Target, the ATP-dependent Clp protease adapter protein ClpS from Nostocales: MSVETIEKRSTSRQLAPRYRVLLHNDDYNSMEYVVKVLMTTVTSITQPQAVSIMMEAHHNGLALVISCAQEHAEFYCETLTNHGLISTIEPDE

Starting nanobody, numbered sequentially along its chain: QVQLVESGGGLVQAGGSLRLSCAASGSLSDLAQWGWYRQAPGKQRELVAAIFFDDFRLYADSVKGRFTLSRDNAKNTVYLQMNSLKPEDTAVYYCNVYQSGDYWGQGTQVTVSS

All structures and binding outcomes here are computational estimates, and none has been measured.

## Mutant 1: F56I/Y59W

Problem: In the binder's CDR2, F56 rests on target M55, while Y59 has no steady partner. What does F56I/Y59W do?

Solution: The pair is predicted to be neutral, so the starting design remains the running best. I56 keeps target M55 and also reaches H59, while W59 only grazes target E32. An aromatic ring seems dispensable at position 56.

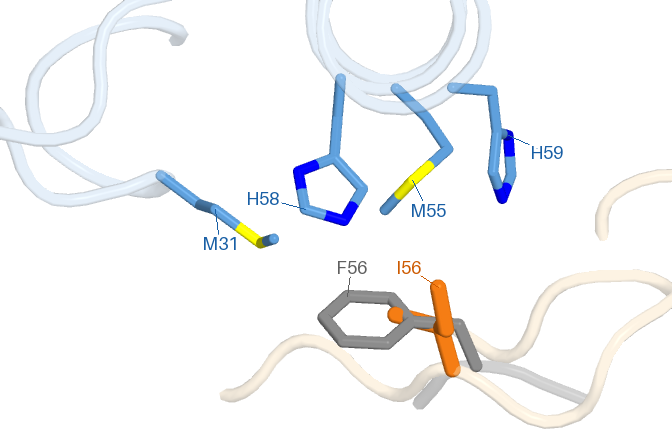
F56I near target M31, M55, H58 and H59, with the old side chain gray, the new one orange and target residues blue. These views use one predicted model apiece and draw its polar contacts as dashes; a bond that most other predictions lack is treated as absent in the text.

## Mutant 2: Y98K

Problem: Binder Y98, in CDR3, lies against P48, Q49 and S52 on a target helix. How does Y98K fare?

Solution: It is predicted to destabilize the complex greatly and is dropped. No reliable pose emerges. A flexible, charged lysine is probably a poor cover for this uncharged patch.

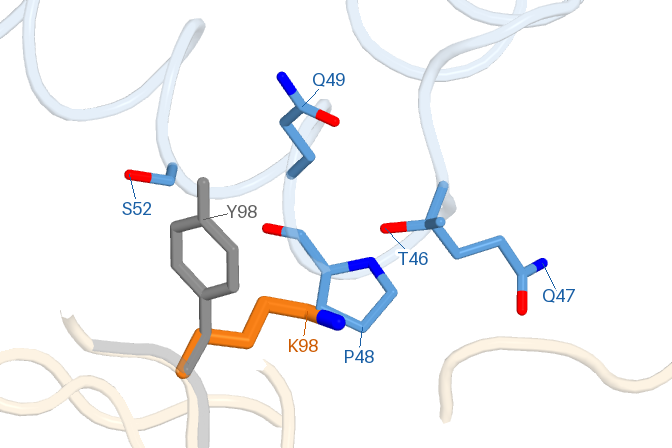
Y98K laid onto the earlier pose, beside target T46, Q47, P48, Q49 and S52.

## Mutant 3: F52I

Problem: Binder F52, in CDR2, touches target V51 and M55. What follows from F52I?

Solution: The predicted loss is large, and the edit is discarded. The binder cannot be placed with confidence. Isoleucine is still hydrophobic, so the trouble may be its shape, which branches close to the backbone.

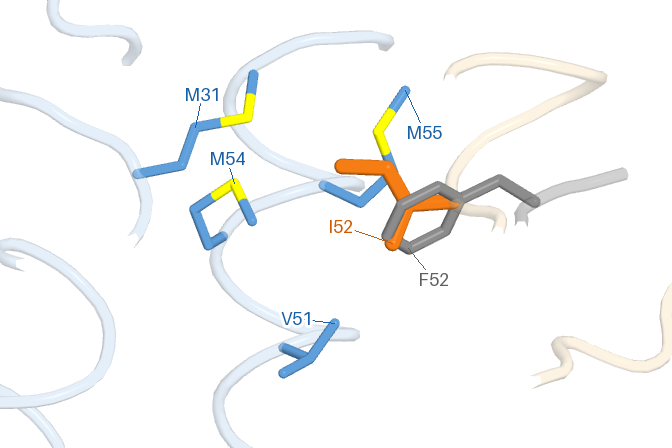
F52I laid onto the earlier pose, with target M31, V51, M54 and M55.

## Mutant 4: A50G/D54S

Problem: In CDR2, binder A50 brushes target V51, and binder D54 brushes target H59. What is the effect of A50G/D54S?

Solution: The calculation strongly disfavors the pair, and the running best stands. No binding mode is clear, and such faint contacts hardly explain the loss. Glycine may loosen the start of CDR2, but neither edit is tested alone.

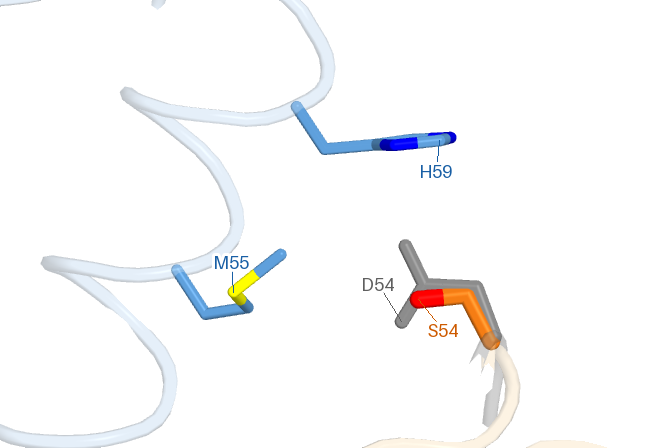
D54S laid onto the earlier pose, near target M55 and H59.

## Mutant 5: F53P/F56D

Problem: Binder F53 makes no lasting target contact, and its CDR2 neighbor F56 leans on target M55. What happens with F53P/F56D?

Solution: This mutant is expected to be a stronger binder and becomes the running best. P53 has no steady partner either, D56 only skims target M55 and H59, and binder Q33 loses its hydrogen bond to the backbone of target S52. These contacts do not explain the gain. Proline might stiffen the loop, though either edit could be responsible.

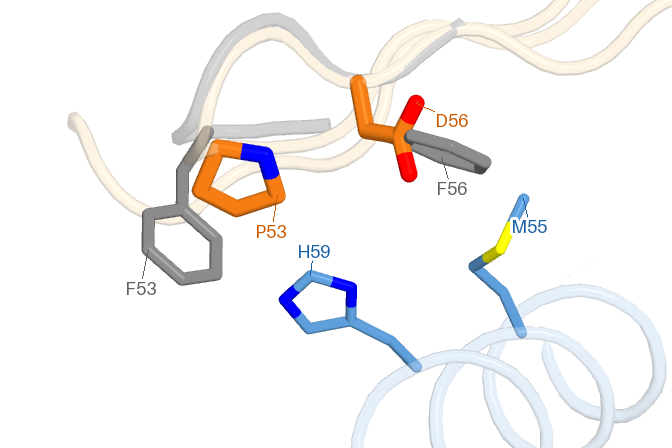
F53P/F56D near target M55 and H59, with the old binder laid onto the new pose.

## Mutant 6: L58I/Y98I

Problem: Binder L58, in CDR2, sits against target M31 and M55, while binder Y98 covers target P48, Q49 and S52. What does L58I/Y98I bring?

Solution: It brings a predicted loss and is not kept. The binder adopts a different pose, with I58 on target E32 and Y33, and I98 on target T40 and H83. Reshaping two contact points at once may make the original fit less attractive.

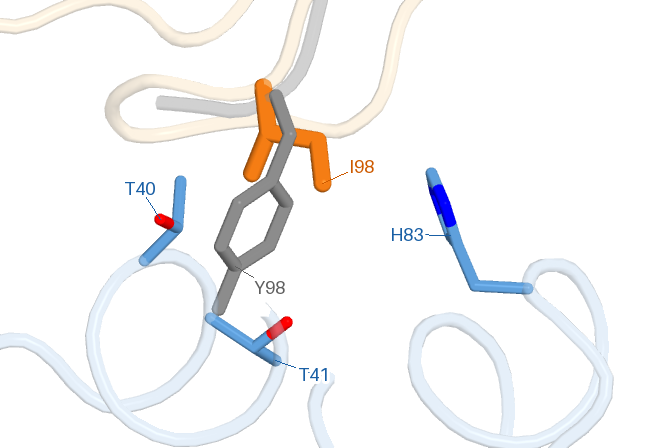
Y98I near target T40, T41 and H83, with the old binder laid onto the new pose.

## Mutant 7: Q33G/D56S

Problem: Binder Q33, in CDR1, hydrogen-bonds to the backbone of target P48 and touches target S52. Binder D56 lightly meets target M55 and H59. How does Q33G/D56S compare?

Solution: It is expected to be a much weaker binder and is set aside. Its placement is uncertain. Glycine cannot supply glutamine's side-chain hydrogen bond, a plausible cause, although D56S may contribute.

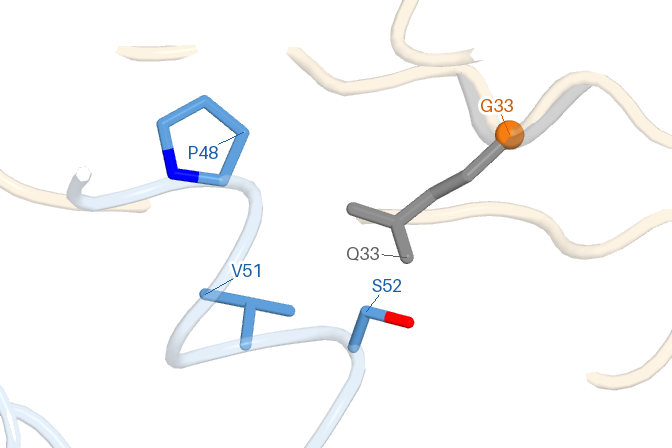
Q33G laid onto the earlier pose, facing target P48, V51 and S52.

## Mutant 8: L58I/Y98F

Problem: Binder L58 contacts target M31 and M55, and binder Y98 contacts target P48, Q49 and S52. What comes of L58I/Y98F?

Solution: The pair is predicted to be highly deleterious, leaving the running best unchanged. No dependable pose is found. Moving a branch point and removing a hydroxyl look conservative, but either could disturb a close fit.

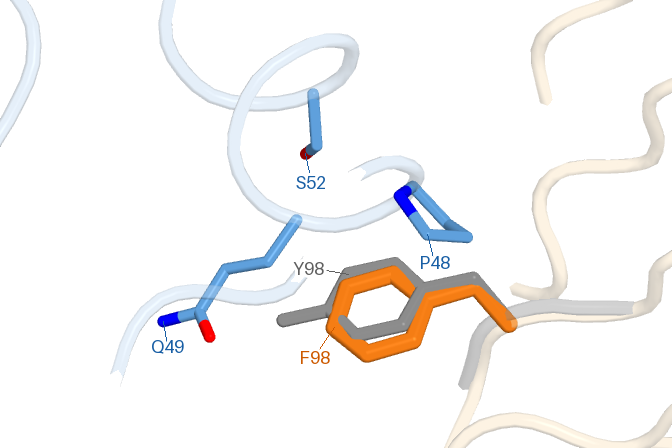
Y98F laid onto the earlier pose, beside target P48, Q49 and S52.

## Mutant 9: D54Y/D102E

Problem: In the running best, binder D54 hydrogen-bonds to target H59. Binder D102, in CDR3, hydrogen-bonds to target T46 and lies against T46 and P48. What does D54Y/D102E do?

Solution: It is predicted to stabilize the complex, and both edits are carried forward. Y54 has no steady contact, while E102 keeps the same hydrogen bond and partners. In this design, binder D56 hydrogen-bonds to target H59. That handover, or glutamate's longer reach toward the target loop, may help, but the edits are not separated.

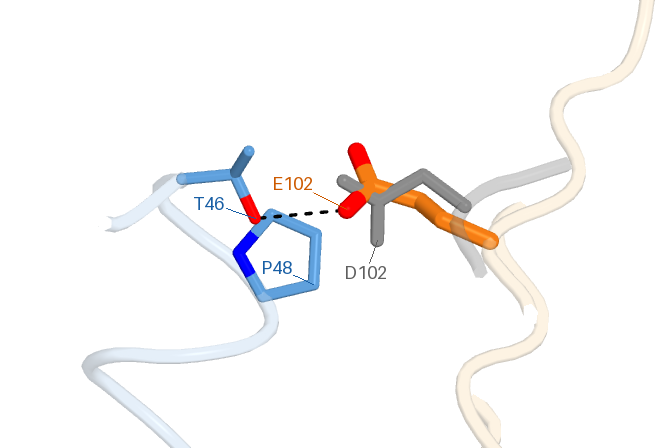
D102E beside target T46 and P48.

## Mutant 10: Y98I

Problem: Binder Y98 still spans target P48, Q49 and S52. How does Y98I fare alone?

Solution: The edit is predicted to be neutral, and the running best retains tyrosine. I98 holds target P48 and Q49 but loses target S52, which gains a hydrogen bond from binder Q33. A compact hydrophobic side chain apparently suffices in this background, perhaps helped by that new bond.

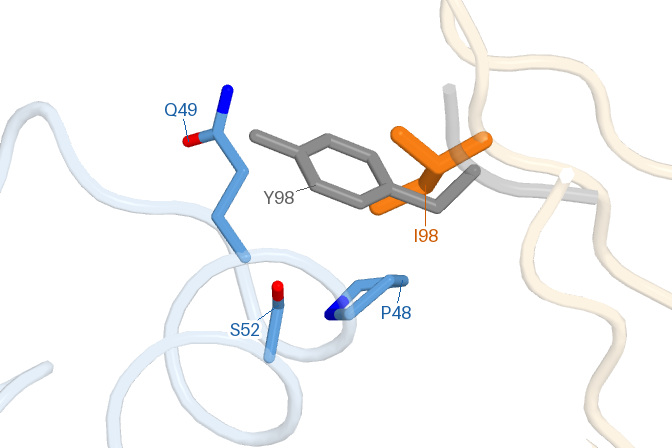
Y98I with target P48, Q49 and S52.

## Mutant 11: D56Y/L58Q

Problem: Binder D56 touches and hydrogen-bonds to target H59, and binder L58 nestles against target M31 and M55. What is the result of D56Y/L58Q?

Solution: A large predicted loss rules it out. The complex has no well-defined arrangement. Tyrosine probably disrupts the pairing with histidine, and polar glutamine is likely less suited to two methionines, though their shares are unknown.

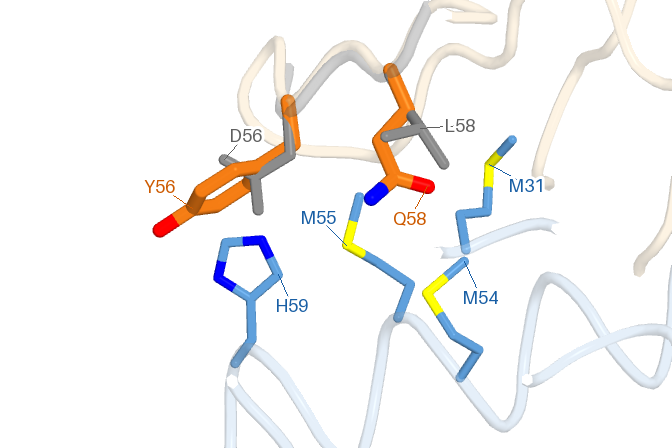
D56Y/L58Q laid onto the earlier pose, with target M31, M54, M55 and H59.

## Mutant 12: N96Y

Problem: Binder N96, in CDR3, is one of several residues touching target P48. What happens with N96Y?

Solution: It is strongly disfavored by the calculation and is not adopted. No trustworthy pose results. Binder Y37, Y98 and W104 already surround that proline, so another ring may have no room.

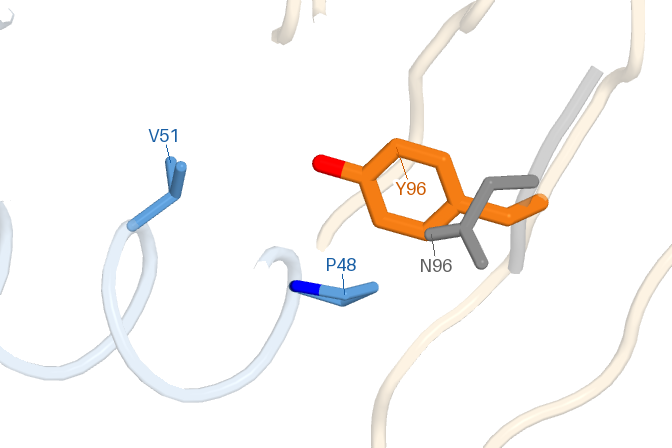
N96Y near target P48 and V51.

## Mutant 13: Q33Y

Problem: Binder Q33 hydrogen-bonds to the target backbone at P48 and rests against target S52. What does Q33Y change?

Solution: The mutant is expected to bind far more weakly, so glutamine stays. Its position on the target is unresolved. A rigid, bulky ring probably cannot reproduce the geometry of the amide's hydrogen bond.

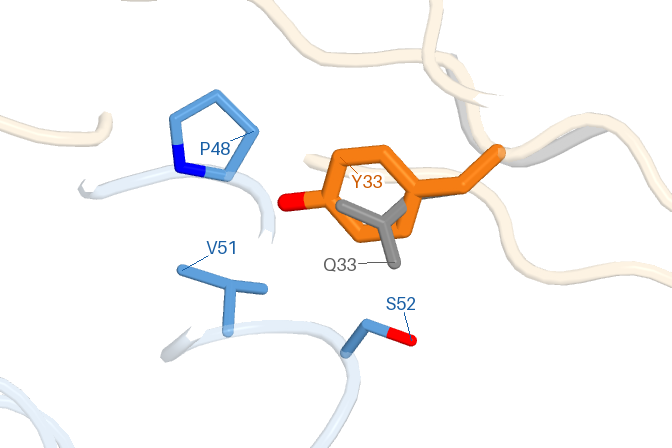
Q33Y laid onto the earlier pose, by target P48, V51 and S52.

## Mutant 14: N96Y/Y98W

Problem: Binder N96 and Y98 both meet target P48, and Y98 also reaches target Q49 and S52. How does N96Y/Y98W perform?

Solution: It is predicted to destabilize the complex severely and is dropped. There is no convincing pose. N96Y alone already gives a large predicted loss, and enlarging its neighbor is unlikely to relieve any crowding.

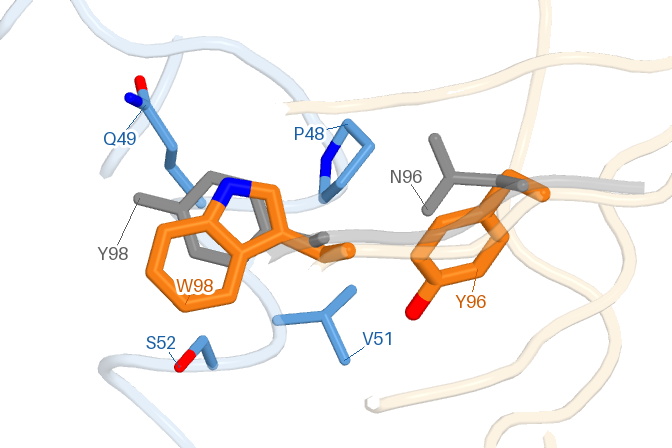
N96Y/Y98W with target P48, Q49, V51 and S52.

## Mutant 15: Q33R

Problem: Binder Q33 offers a neutral amide to the backbone of target P48 and touches target S52. What is the effect of Q33R?

Solution: The edit is predicted to be strongly deleterious and is discarded. The binder finds no secure placement. Arginine can donate hydrogen bonds, but its extra length and charge may fit badly so close to the helix.

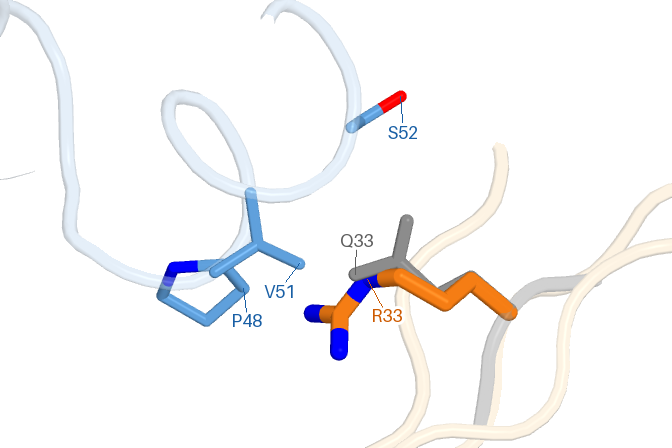
Q33R laid onto the earlier pose, near target P48, V51 and S52.

## Mutant 16: Y98W

Problem: The ring of binder Y98 lies over target P48, Q49 and S52. What does Y98W do by itself?

Solution: It gives a large predicted loss, and the running best is unchanged. No pose can be assigned reliably. Since isoleucine is tolerated in the same background, fitting the space seems to matter more than being aromatic.

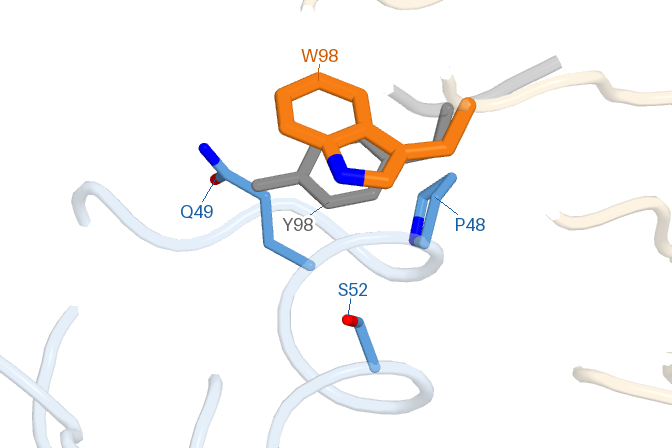
Y98W beside target P48, Q49 and S52.

## Mutant 17: Q33A/Y98F

Problem: Binder Q33 bonds to the backbone of target P48 and touches target S52, while binder Y98 contacts both and target Q49. Where does Q33A/Y98F lead?

Solution: The calculation heavily disfavors it, and neither edit is kept. The binding mode is unclear. Losing the amide is a plausible cause, but both mutants containing Y98F fare badly, so that edit may matter too.

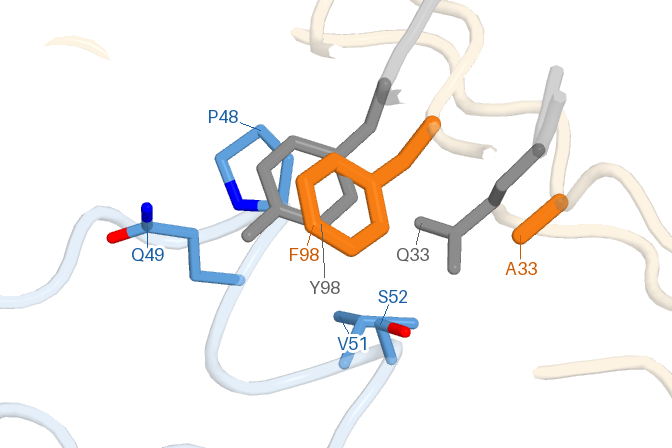
Q33A/Y98F with target P48, Q49, V51 and S52.

## Mutant 18: F52S

Problem: Binder F52 presses on target V51 and M55. How does F52S fare?

Solution: It is predicted to be beneficial and joins the running best. Binder S52 keeps contact with target M55. Binder Q33 now reaches target V51, binder D56 reaches target H58, and binder L58 reaches target M54. Framework R45 loses a hydrogen bond to target Q47, though a backbone one is present. Removing the ring may let neighboring residues settle closer, which bulkier, branched isoleucine might not allow, although F52I is tested only in the starting design.

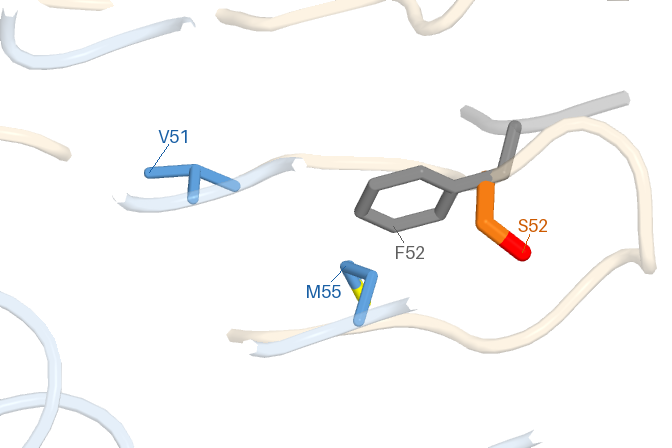
F52S next to target V51 and M55.

## What the target wants

The best design overall is mutant 18, which carries F52S/F53P/D54Y/F56D/D102E and is expected to be a much stronger binder than the start.

Its sequence: QVQLVESGGGLVQAGGSLRLSCAASGSLSDLAQWGWYRQAPGKQRELVAAISPYDDRLYADSVKGRFTLSRDNAKNTVYLQMNSLKPEDTAVYYCNVYQSGEYWGQGTQVTVSS

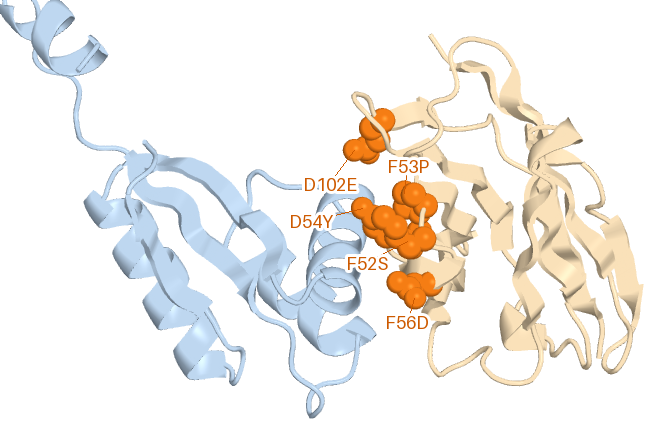
The final complex, with the target pale blue, the binder pale orange and side chains that differ from the start as orange spheres.

The predictions favor a snug enclosure of target P48 by binder Y37, N96, Y98, E102 and W104. Binder position 96 does better with small asparagine than with tyrosine. Position 98 accepts tyrosine or, as a single edit, isoleucine, but not lysine or tryptophan. Either acidic residue at 102 hydrogen-bonds to target T46. Glutamine is favored at binder position 33, where it bonds to the target backbone at P48 and S52, and every mutant replacing it shows a large predicted loss.

Along target M31, M54, M55, H58 and H59, the calculation favors a CDR2 with small serine at 52, leucine at 58 against the methionines, and aspartate at 56 beside the histidines. In the final model, binder Y54 also touches target H59. The binder's P53, Y54, D56 and E102 arrive in pairs, so their individual worth is unknown. Framework R45, L47 and D61 meet target Q47, V51 and E32 respectively, but are never varied.

The predictions argue against adding bulk around target P48 or giving up the amide at binder position 33. They also suggest caution with isoleucine at binder position 52 and with replacing binder L58, although the latter is only tried alongside other edits.